Mutations in a nanobody designed against a Ruegeria histidine kinase

The target is a histidine kinase from Ruegeria, possibly a single domain of the protein. The site is a largely helical surface where hydrophobic side chains lie among polar and charged ones. All structures and reported effects are computed, not measured.

Target sequence: MATENTMTRDQMQSEALVIKSLLNATMALRNAPDPNDEAILLIEMAHQRSAKLNAALDAVNSQPSAT

Starting nanobody sequence: QVQLVESGGGLAKPGGSLRLSCVATGTDVSLAFAGWYRQAPGKDRELVAEIFPGGKANYADSVKGRFTISRDDAKNAVYLQMSDLKSEDTAVYYCNIFLRIPIGGGYIIEMYWGQGTRVTVSS

Structure prediction before any mutation:
């Protein structure tokens, strides 16, 4: 069966949505007088999800092509 | 060990209201960031609302003025108050939660999805 790091296409799309949501939230803080702690946390969360998505895409590259 | 419990879905008529709840349990965990997403059959999952650590919220254009996201940090809970429901709000709703998990002198951040709660709006 698939490895434990394998994501479905729906799961990968969900990760992309979460990354977009976190970065949109970060951009909303750009105009705040002192956004540092909240913005840094949001960027760290987006980085974490992006790393997981990238690993999942690497796993897809090792699968046979579907018809 | 973290557990996430979603509730509050069900059947509503157009113009009606529902309140969704998402509660995270675990030793000394705290809510960092949360959102509600939804997925209608045959459609892609989409963001509905999200709430920041400081309590600021963002909404999808399709739900602005009708839905309100809120959080209760003492309970590690996130709520979605849905009002003026429409048939196009019919979907499975998922909470997405980022929690701070204590480790020694600091914390790590972990992300969780709820199992989904169905909302059906029909005449």
């Amino acid at each position: 069966m698939a490895t434990e790091n394998t994501m479905t296409r729906d799961q990968m799309q969900s990760e992309a949505l979460v990354i977009k949501s976190l970065l949109n939230a970060t951009m909303a803080l750009r105009n705040a007088p002192d956004p540092n702690d909240e913005a840094i946390l949001l960027i760290e969360m987006a980085h974490q999800r992006s790393a997981k998505l990238n690993a999942a895409l690497d796993a897809v590259n090792s699968q046979p092509s579907a018809t | 060990q973290v557990q996430l419990v979603e509730s509050g879905g069900g059947l509503a008529k157009p113009g009606g209201s529902l309140r969704l709840s998402c509660v995270a349990t675990g030793t000394d965990v705290s809510l960092a960031f949360a959102g509600w997403y939804r997925q209608a059959p045959g459609k892609d999952r989409e963001l509905v609302a999200e709430i920041f650590p400081g309590g600021k919220a963002n909404y999808a254009d399709s739900v602005k003025g009708r839905f309100t996201i809120s959080r209760d940090d003492a309970k590690n809970a996130v709520y979605l108050q849905m009002s003026d429901l429409k048939s196009e709000d019919t979907a499975v709703y998922y909470c997405n939660i980022f929690l701070r998990i204590p480790i020694g002198g600091g914390y790590i951040i972990e992300m969780y999805w709820g199992q989904g709660t169905r909302v059906t709006v029909s005449s």

Numbering runs sequentially along each chain and follows no antibody scheme. Mutations are always in the binder, and each variant is built on and compared with the current lead, initially the starting design.

The first variant changes phenylalanine 98 to tyrosine in CDR3, where the ring rests on target Val18, Leu22, Met45 and Arg49. The variant shows reduced predicted binding. It has no reliable pose, possibly because this mostly nonpolar patch cannot accommodate an added hydroxyl.

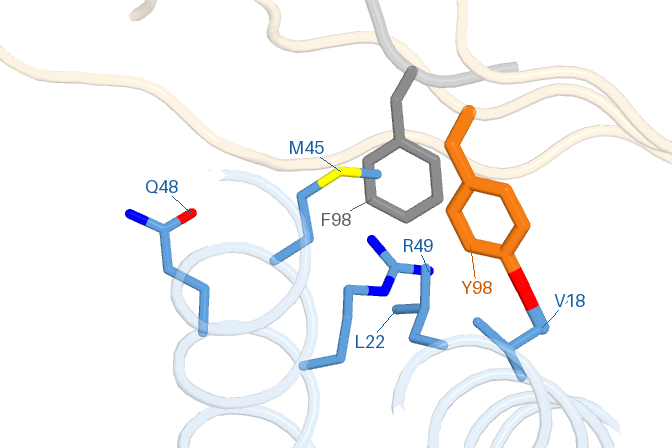
Phenylalanine 98 to tyrosine, with the old side chain gray, the new one orange, and target Val18, Leu22, Met45, Gln48 and Arg49 blue. Dashes in these pictures mark polar contacts in a single prediction; the description keeps to bonds found in a majority of the models.

In CDR1, Phe33 lies against target Leu22, Ala25, Leu42 and Met45. With phenylalanine 33 to serine in place, the binder is predicted to underperform the current lead. No dependable pose emerges, and a small polar residue probably leaves this hydrophobic surface uncovered.

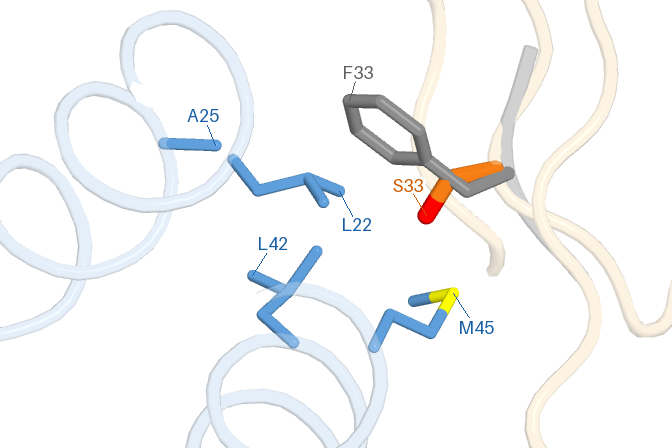
Phenylalanine 33 to serine, overlaid on the earlier pose beside target Leu22, Ala25, Leu42 and Met45.

Another mutation at that contact, phenylalanine 33 to tryptophan, is expected to leave the binder holding the target less tightly. The pose is again uncertain. Together with the serine result, this suggests a space that needs filling but has little room beyond a phenyl ring.

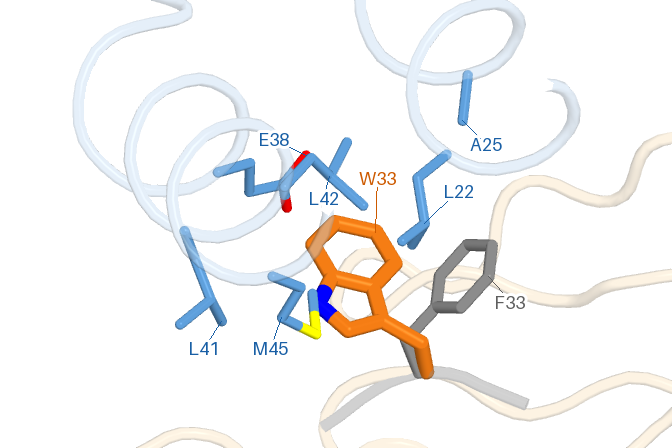
Phenylalanine 33 to tryptophan, overlaid on the earlier pose near target Leu22, Ala25, Leu42 and Met45.

Asn96 in CDR3 only grazes target Val18. The asparagine 96 to aspartate variant shows reduced computed binding, with no settled pose. So marginal a contact explains little, although a charge beside a nonpolar surface may be costly.

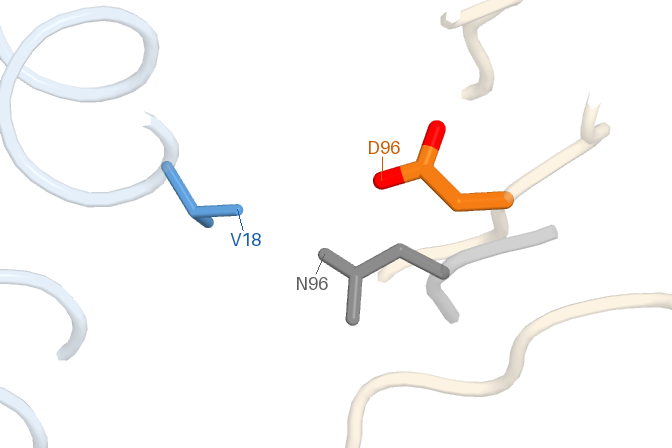
Asparagine 96 to aspartate beside target Val18.

The next variant combines asparagine 58 to leucine in CDR2 with proline 102 to threonine and methionine 111 to proline in CDR3. Asn58 brushes target Ala25, Pro102 has no consistent contact, and Met111 leans on target Arg49. With these in place, the binder is predicted to trail the current lead, and its placement is unclear. Pro111 could distort the backbone, but no mutation is isolated.

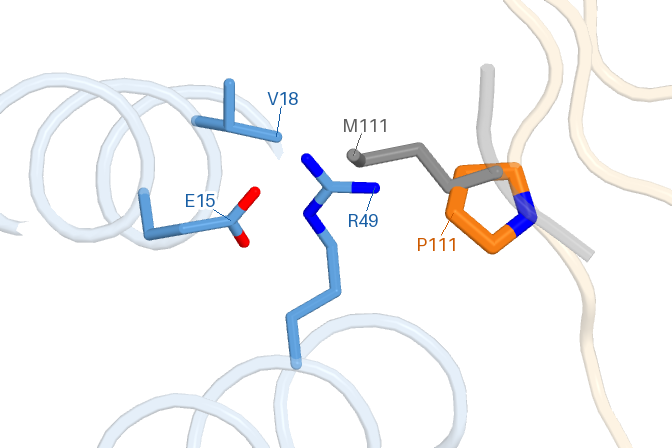
Methionine 111 to proline near target Glu15, Val18 and Arg49.

Methionine 111 to aspartate changes that contact with target Arg49 on its own. It is expected to weaken binding. Although a salt bridge might seem possible, no reliable pose results, suggesting that a short charged side chain cannot replace methionine's packing.

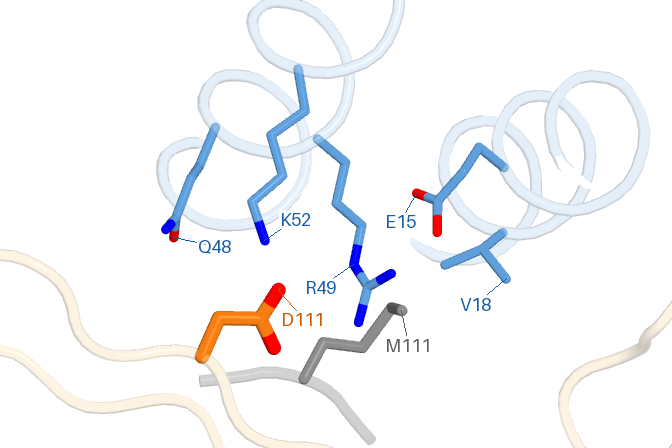
Methionine 111 to aspartate near target Glu15, Val18, Arg49 and Lys52.

Phenylalanine 98 to valine alters the CDR3 contact with target Val18, Leu22, Met45 and Arg49. This variant shows improved predicted binding and becomes the current lead. Val98 touches only Met45, while binder Phe33 reaches target Ser21 and binder Pro53 meets target Leu41 and Leu42. Packing is lost between binder Glu50 and Ser21, and between binder Ile109 and Leu41. A smaller side chain may let neighboring loops seat better, which also fits the tyrosine result.

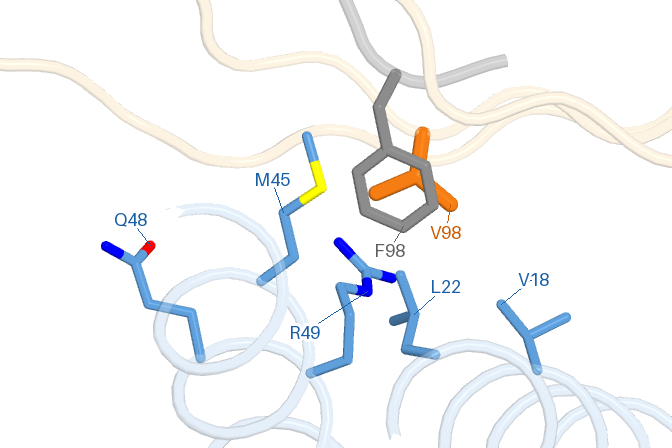
Phenylalanine 98 to valine near target Val18, Leu22, Met45 and Arg49.

Binder Met111 now contacts target Glu15, Val18 and Arg49. With methionine 111 to glutamine in place, the binder is predicted to fall far below the current lead. It has no trustworthy pose. Glutamine is similar in length, so its polarity is the likelier problem.

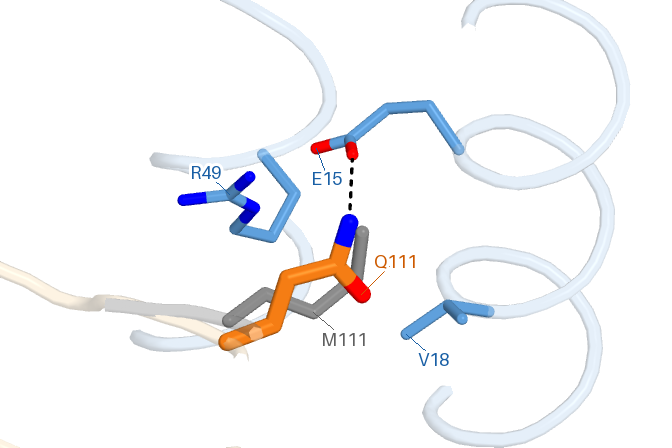
Methionine 111 to glutamine near target Glu15, Val18 and Arg49.

A CDR3 variant joins valine 98 to leucine, arginine 100 to aspartate and isoleucine 108 to arginine. Val98 contacts target Met45, Arg100 rests on Leu41, and Ile108 skims Gln48. The combination is expected to bind much less tightly, and its pose is unresolved. Added bulk at 98 or charge reversal at 100 could contribute, but the effects cannot be separated.

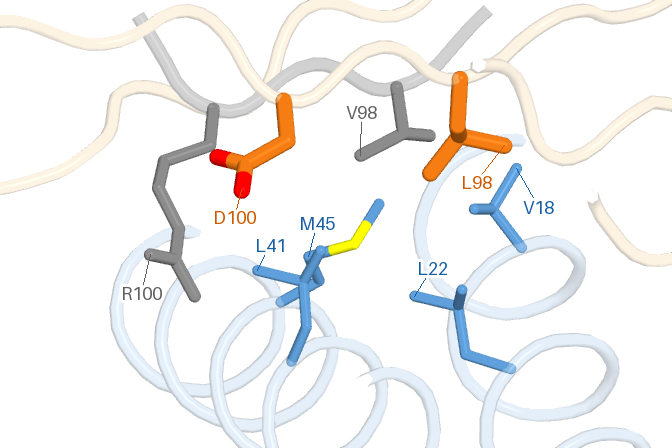
Valine 98 to leucine and arginine 100 to aspartate near target Val18, Leu22, Leu41 and Met45.

Gly55 in CDR2 barely reaches target Glu38. The glycine 55 to aspartate variant shows reduced modelled binding. Asp55 makes no lasting contact, binder Phe52 leaves Glu38, and binder Pro53 leaves target Leu41 and Leu42. Repulsion from Glu38 or the loss of glycine's flexibility may displace the loop.

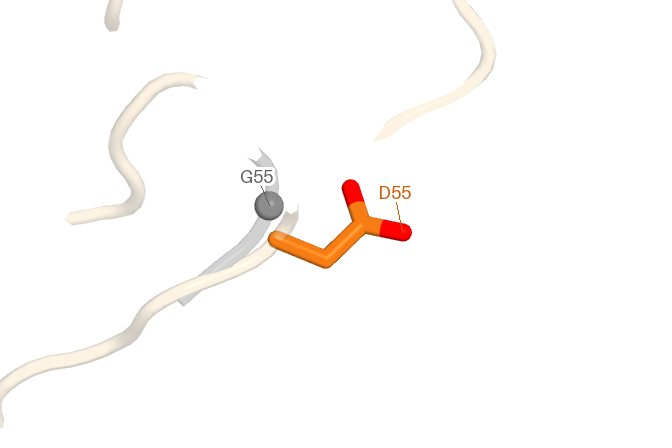
Glycine 55 to aspartate, with the old binder overlaid on the new pose and no target residue close enough to draw.

The next variant carries phenylalanine 52 to serine, asparagine 96 to tyrosine and isoleucine 109 to tyrosine. Phe52 covers target Ala25, Leu29 and Glu38, and Asn96 grazes Val18. Ile109, in CDR3, lies along target Met45, Gln48 and Arg49, with backbone hydrogen bonds to the latter two. The mutated binder is predicted to underperform the current lead by a wide margin, with no credible pose. Lost packing and crowding are both plausible, and neither is tested alone.

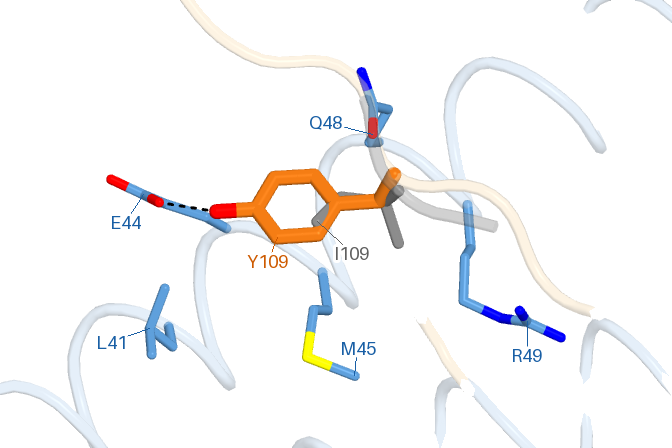
Isoleucine 109 to tyrosine near target Leu41, Met45, Gln48 and Arg49.

Gly54 in CDR2 forms a backbone hydrogen bond with target Glu38. Glycine 54 to tyrosine is expected to tighten binding, and this variant becomes the current lead. Tyr54 keeps the bond and also packs against Glu38, so the gain probably comes from added contact surface.

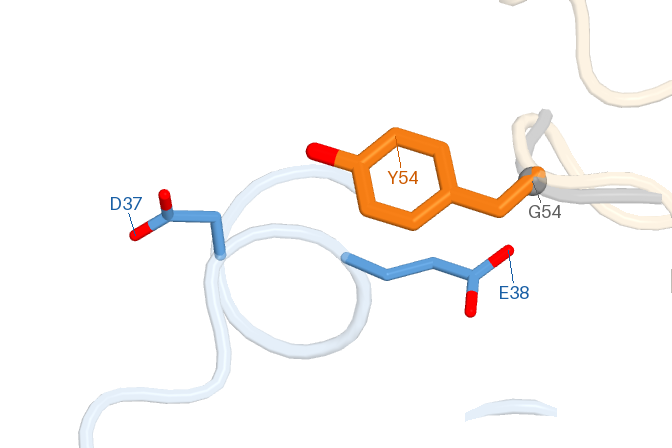
Glycine 54 to tyrosine beside target Asp37 and Glu38.

Tyr107 in CDR3 hydrogen-bonds to target Glu44. The tyrosine 107 to phenylalanine variant shows essentially unchanged predicted binding and is not retained. Phe107 rests against Glu44 without the bond, suggesting that the hydroxyl adds little in this pose.

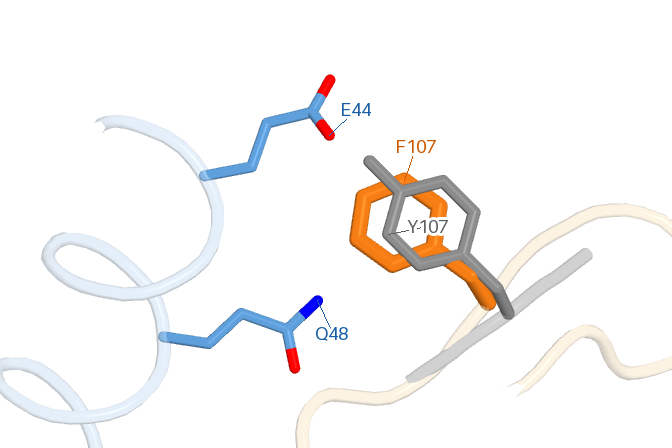
Tyrosine 107 to phenylalanine beside target Glu44 and Gln48.

Another variant combines phenylalanine 52 to tyrosine, leucine 99 to tryptophan and arginine 100 to tyrosine. Phe52 contacts target Ala25, Leu29 and Glu38, Leu99 brushes Met45, and Arg100 packs on Leu41 and forms a salt bridge with Glu44. With these in place, the binder is predicted to fall well short of the current lead. The pose shifts, putting Tyr52 on target Asn24, Ala25 and Ala28, Tyr100 on Glu38 and Leu41, and Trp99 out of steady contact. Binder Asp44 gains target Arg9 and Gln13, and binder Glu50 bonds to Ser21, but binder Pro53 leaves Glu38, Leu41 and Leu42. Losing Arg100's salt bridge may matter, though this is not isolated.

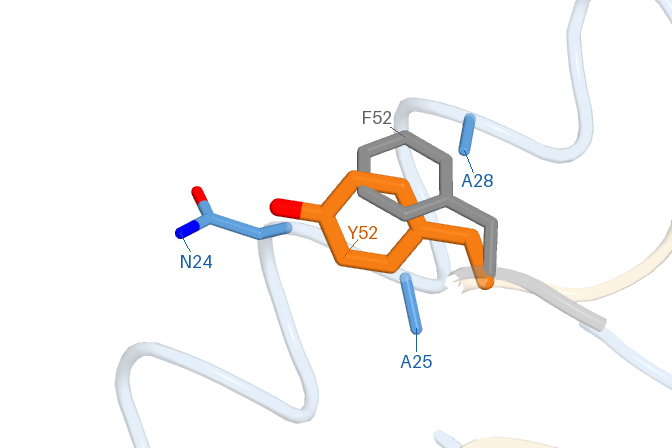
Phenylalanine 52 to tyrosine near target Asn24, Ala25 and Ala28, with the old binder overlaid on the new pose.

Methionine 111 to glutamine recurs on the Tyr54 lead, where Met111 still touches target Glu15, Val18 and Arg49. It is expected to loosen binding. Gln111 hydrogen-bonds to Glu15 and stays on Arg49, which gains a salt bridge with binder Glu110. However, Gln111 loses Val18 and binder Arg100 loses target Leu41. The new polar contacts apparently do not repay the lost hydrophobic packing.

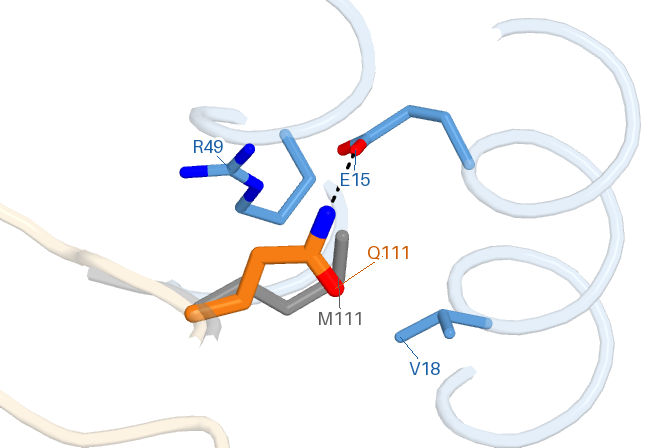
Methionine 111 to glutamine in the Tyr54 background, near target Glu15, Val18 and Arg49.

Binder Tyr54 packs on target Glu38 and bonds to it through the backbone. The tyrosine 54 to arginine variant shows about the same computed binding and is not retained. Arg54 preserves both interactions without forming a salt bridge, so side-chain surface seems to matter more here than aromaticity or charge.

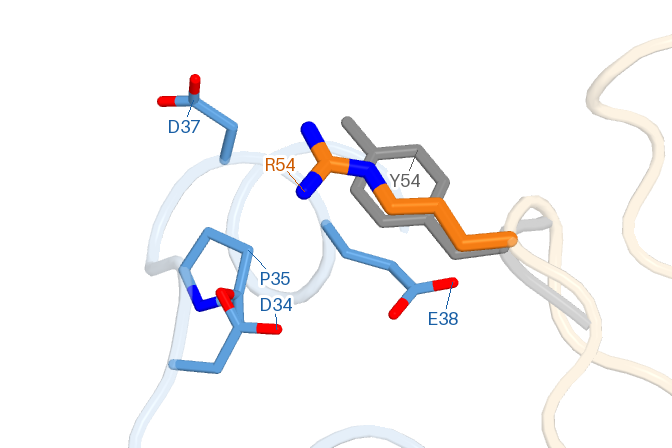
Tyrosine 54 to arginine near target Asp34, Pro35, Asp37 and Glu38.

The next variant brings together alanine 32 to leucine in CDR1, phenylalanine 52 to tyrosine and tyrosine 54 to arginine. Ala32 has no regular contact, Phe52 covers target Ala25, Leu29 and Glu38, and Tyr54 holds Glu38. With these in place, the binder is predicted to outbind the current lead, which it replaces. In a shifted pose, Leu32 meets target Glu38 and Leu42, Tyr52 lies on Asn24, Ala25 and Ala28, and Arg54 reaches target Ala32. Binder Asp44 and Arg45 engage target Gln13, although Asp44 also approaches the like-charged target Asp10. Binder Pro53 leaves Glu38, Leu41 and Leu42, and Leu32 may compensate by covering part of that surface. The credit nevertheless belongs to the combination, since Arg54 alone is neutral and neither other mutation is tested singly.

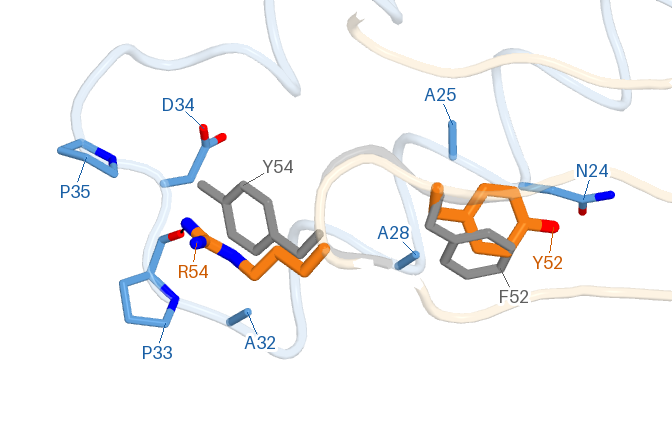
Phenylalanine 52 to tyrosine and tyrosine 54 to arginine near target Asn24, Ala25, Ala28 and Ala32, with the old binder overlaid on the new pose.

Binder Pro53 now rests on target Leu29. Proline 53 to arginine is expected to leave the binder attached less tightly. Arg53 keeps Leu29 and forms a salt bridge with target Glu38, while binder Arg100 gains target Asn36. However, binder Tyr107 loses its hydrogen bond to Glu38 and its packing on Glu38 and Leu41. The new arginine may compete with CDR3 for the same glutamate.

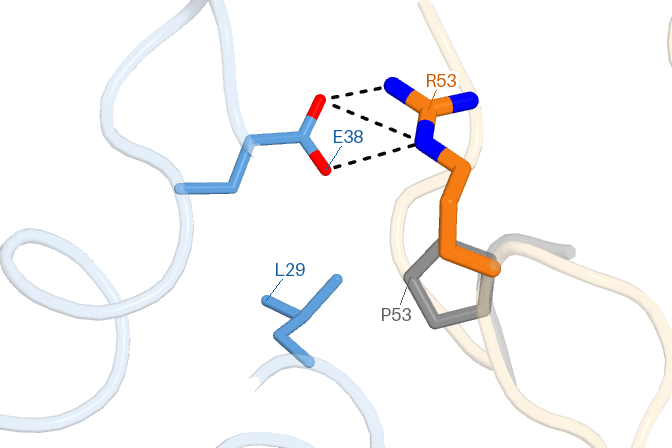
Proline 53 to arginine beside target Leu29 and Glu38.

The best design overall carries alanine 32 to leucine, phenylalanine 52 to tyrosine, glycine 54 to arginine and phenylalanine 98 to valine. Its predicted binding is far better than that of the starting design, and its interface is modelled with moderate confidence.

Final sequence: QVQLVESGGGLAKPGGSLRLSCVATGTDVSLLFAGWYRQAPGKDRELVAEIYPRGKANYADSVKGRFTISRDDAKNAVYLQMSDLKSEDTAVYYCNIVLRIPIGGGYIIEMYWGQGTRVTVSS

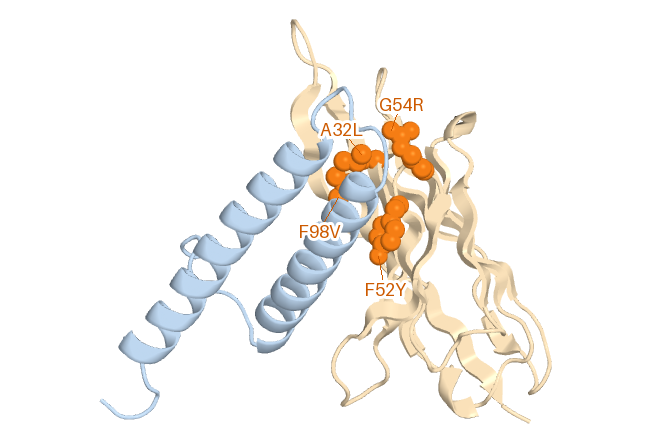
The final complex, with the target pale blue, the binder pale orange and side chains that differ from the start as orange spheres.

Against this target, the predictions favor well-fitted hydrophobic coverage of Val18, Leu22, Leu41, Leu42 and Met45. Binder Phe33, Ile109 and Met111 provide much of it, joined by Leu32 and framework Trp113. Position 33 prefers phenylalanine to serine or tryptophan, 111 prefers methionine to polar replacements, and 98 does better with compact valine than with an aromatic ring. In CDR2, a sizeable side chain at 54 is favored over glycine, and Tyr52 and Pro53 cover the target from Asn24 to Leu29. Polar contacts surround this core: binder Tyr37 and Glu50 bond to target Ser21, Asp44 pairs with target Arg9, and Arg100 and Tyr107 engage target Glu38. The predictions disfavor aspartate at binder positions 55, 96 and 111, and new salt bridges or hydrogen bonds that come at the expense of existing packing.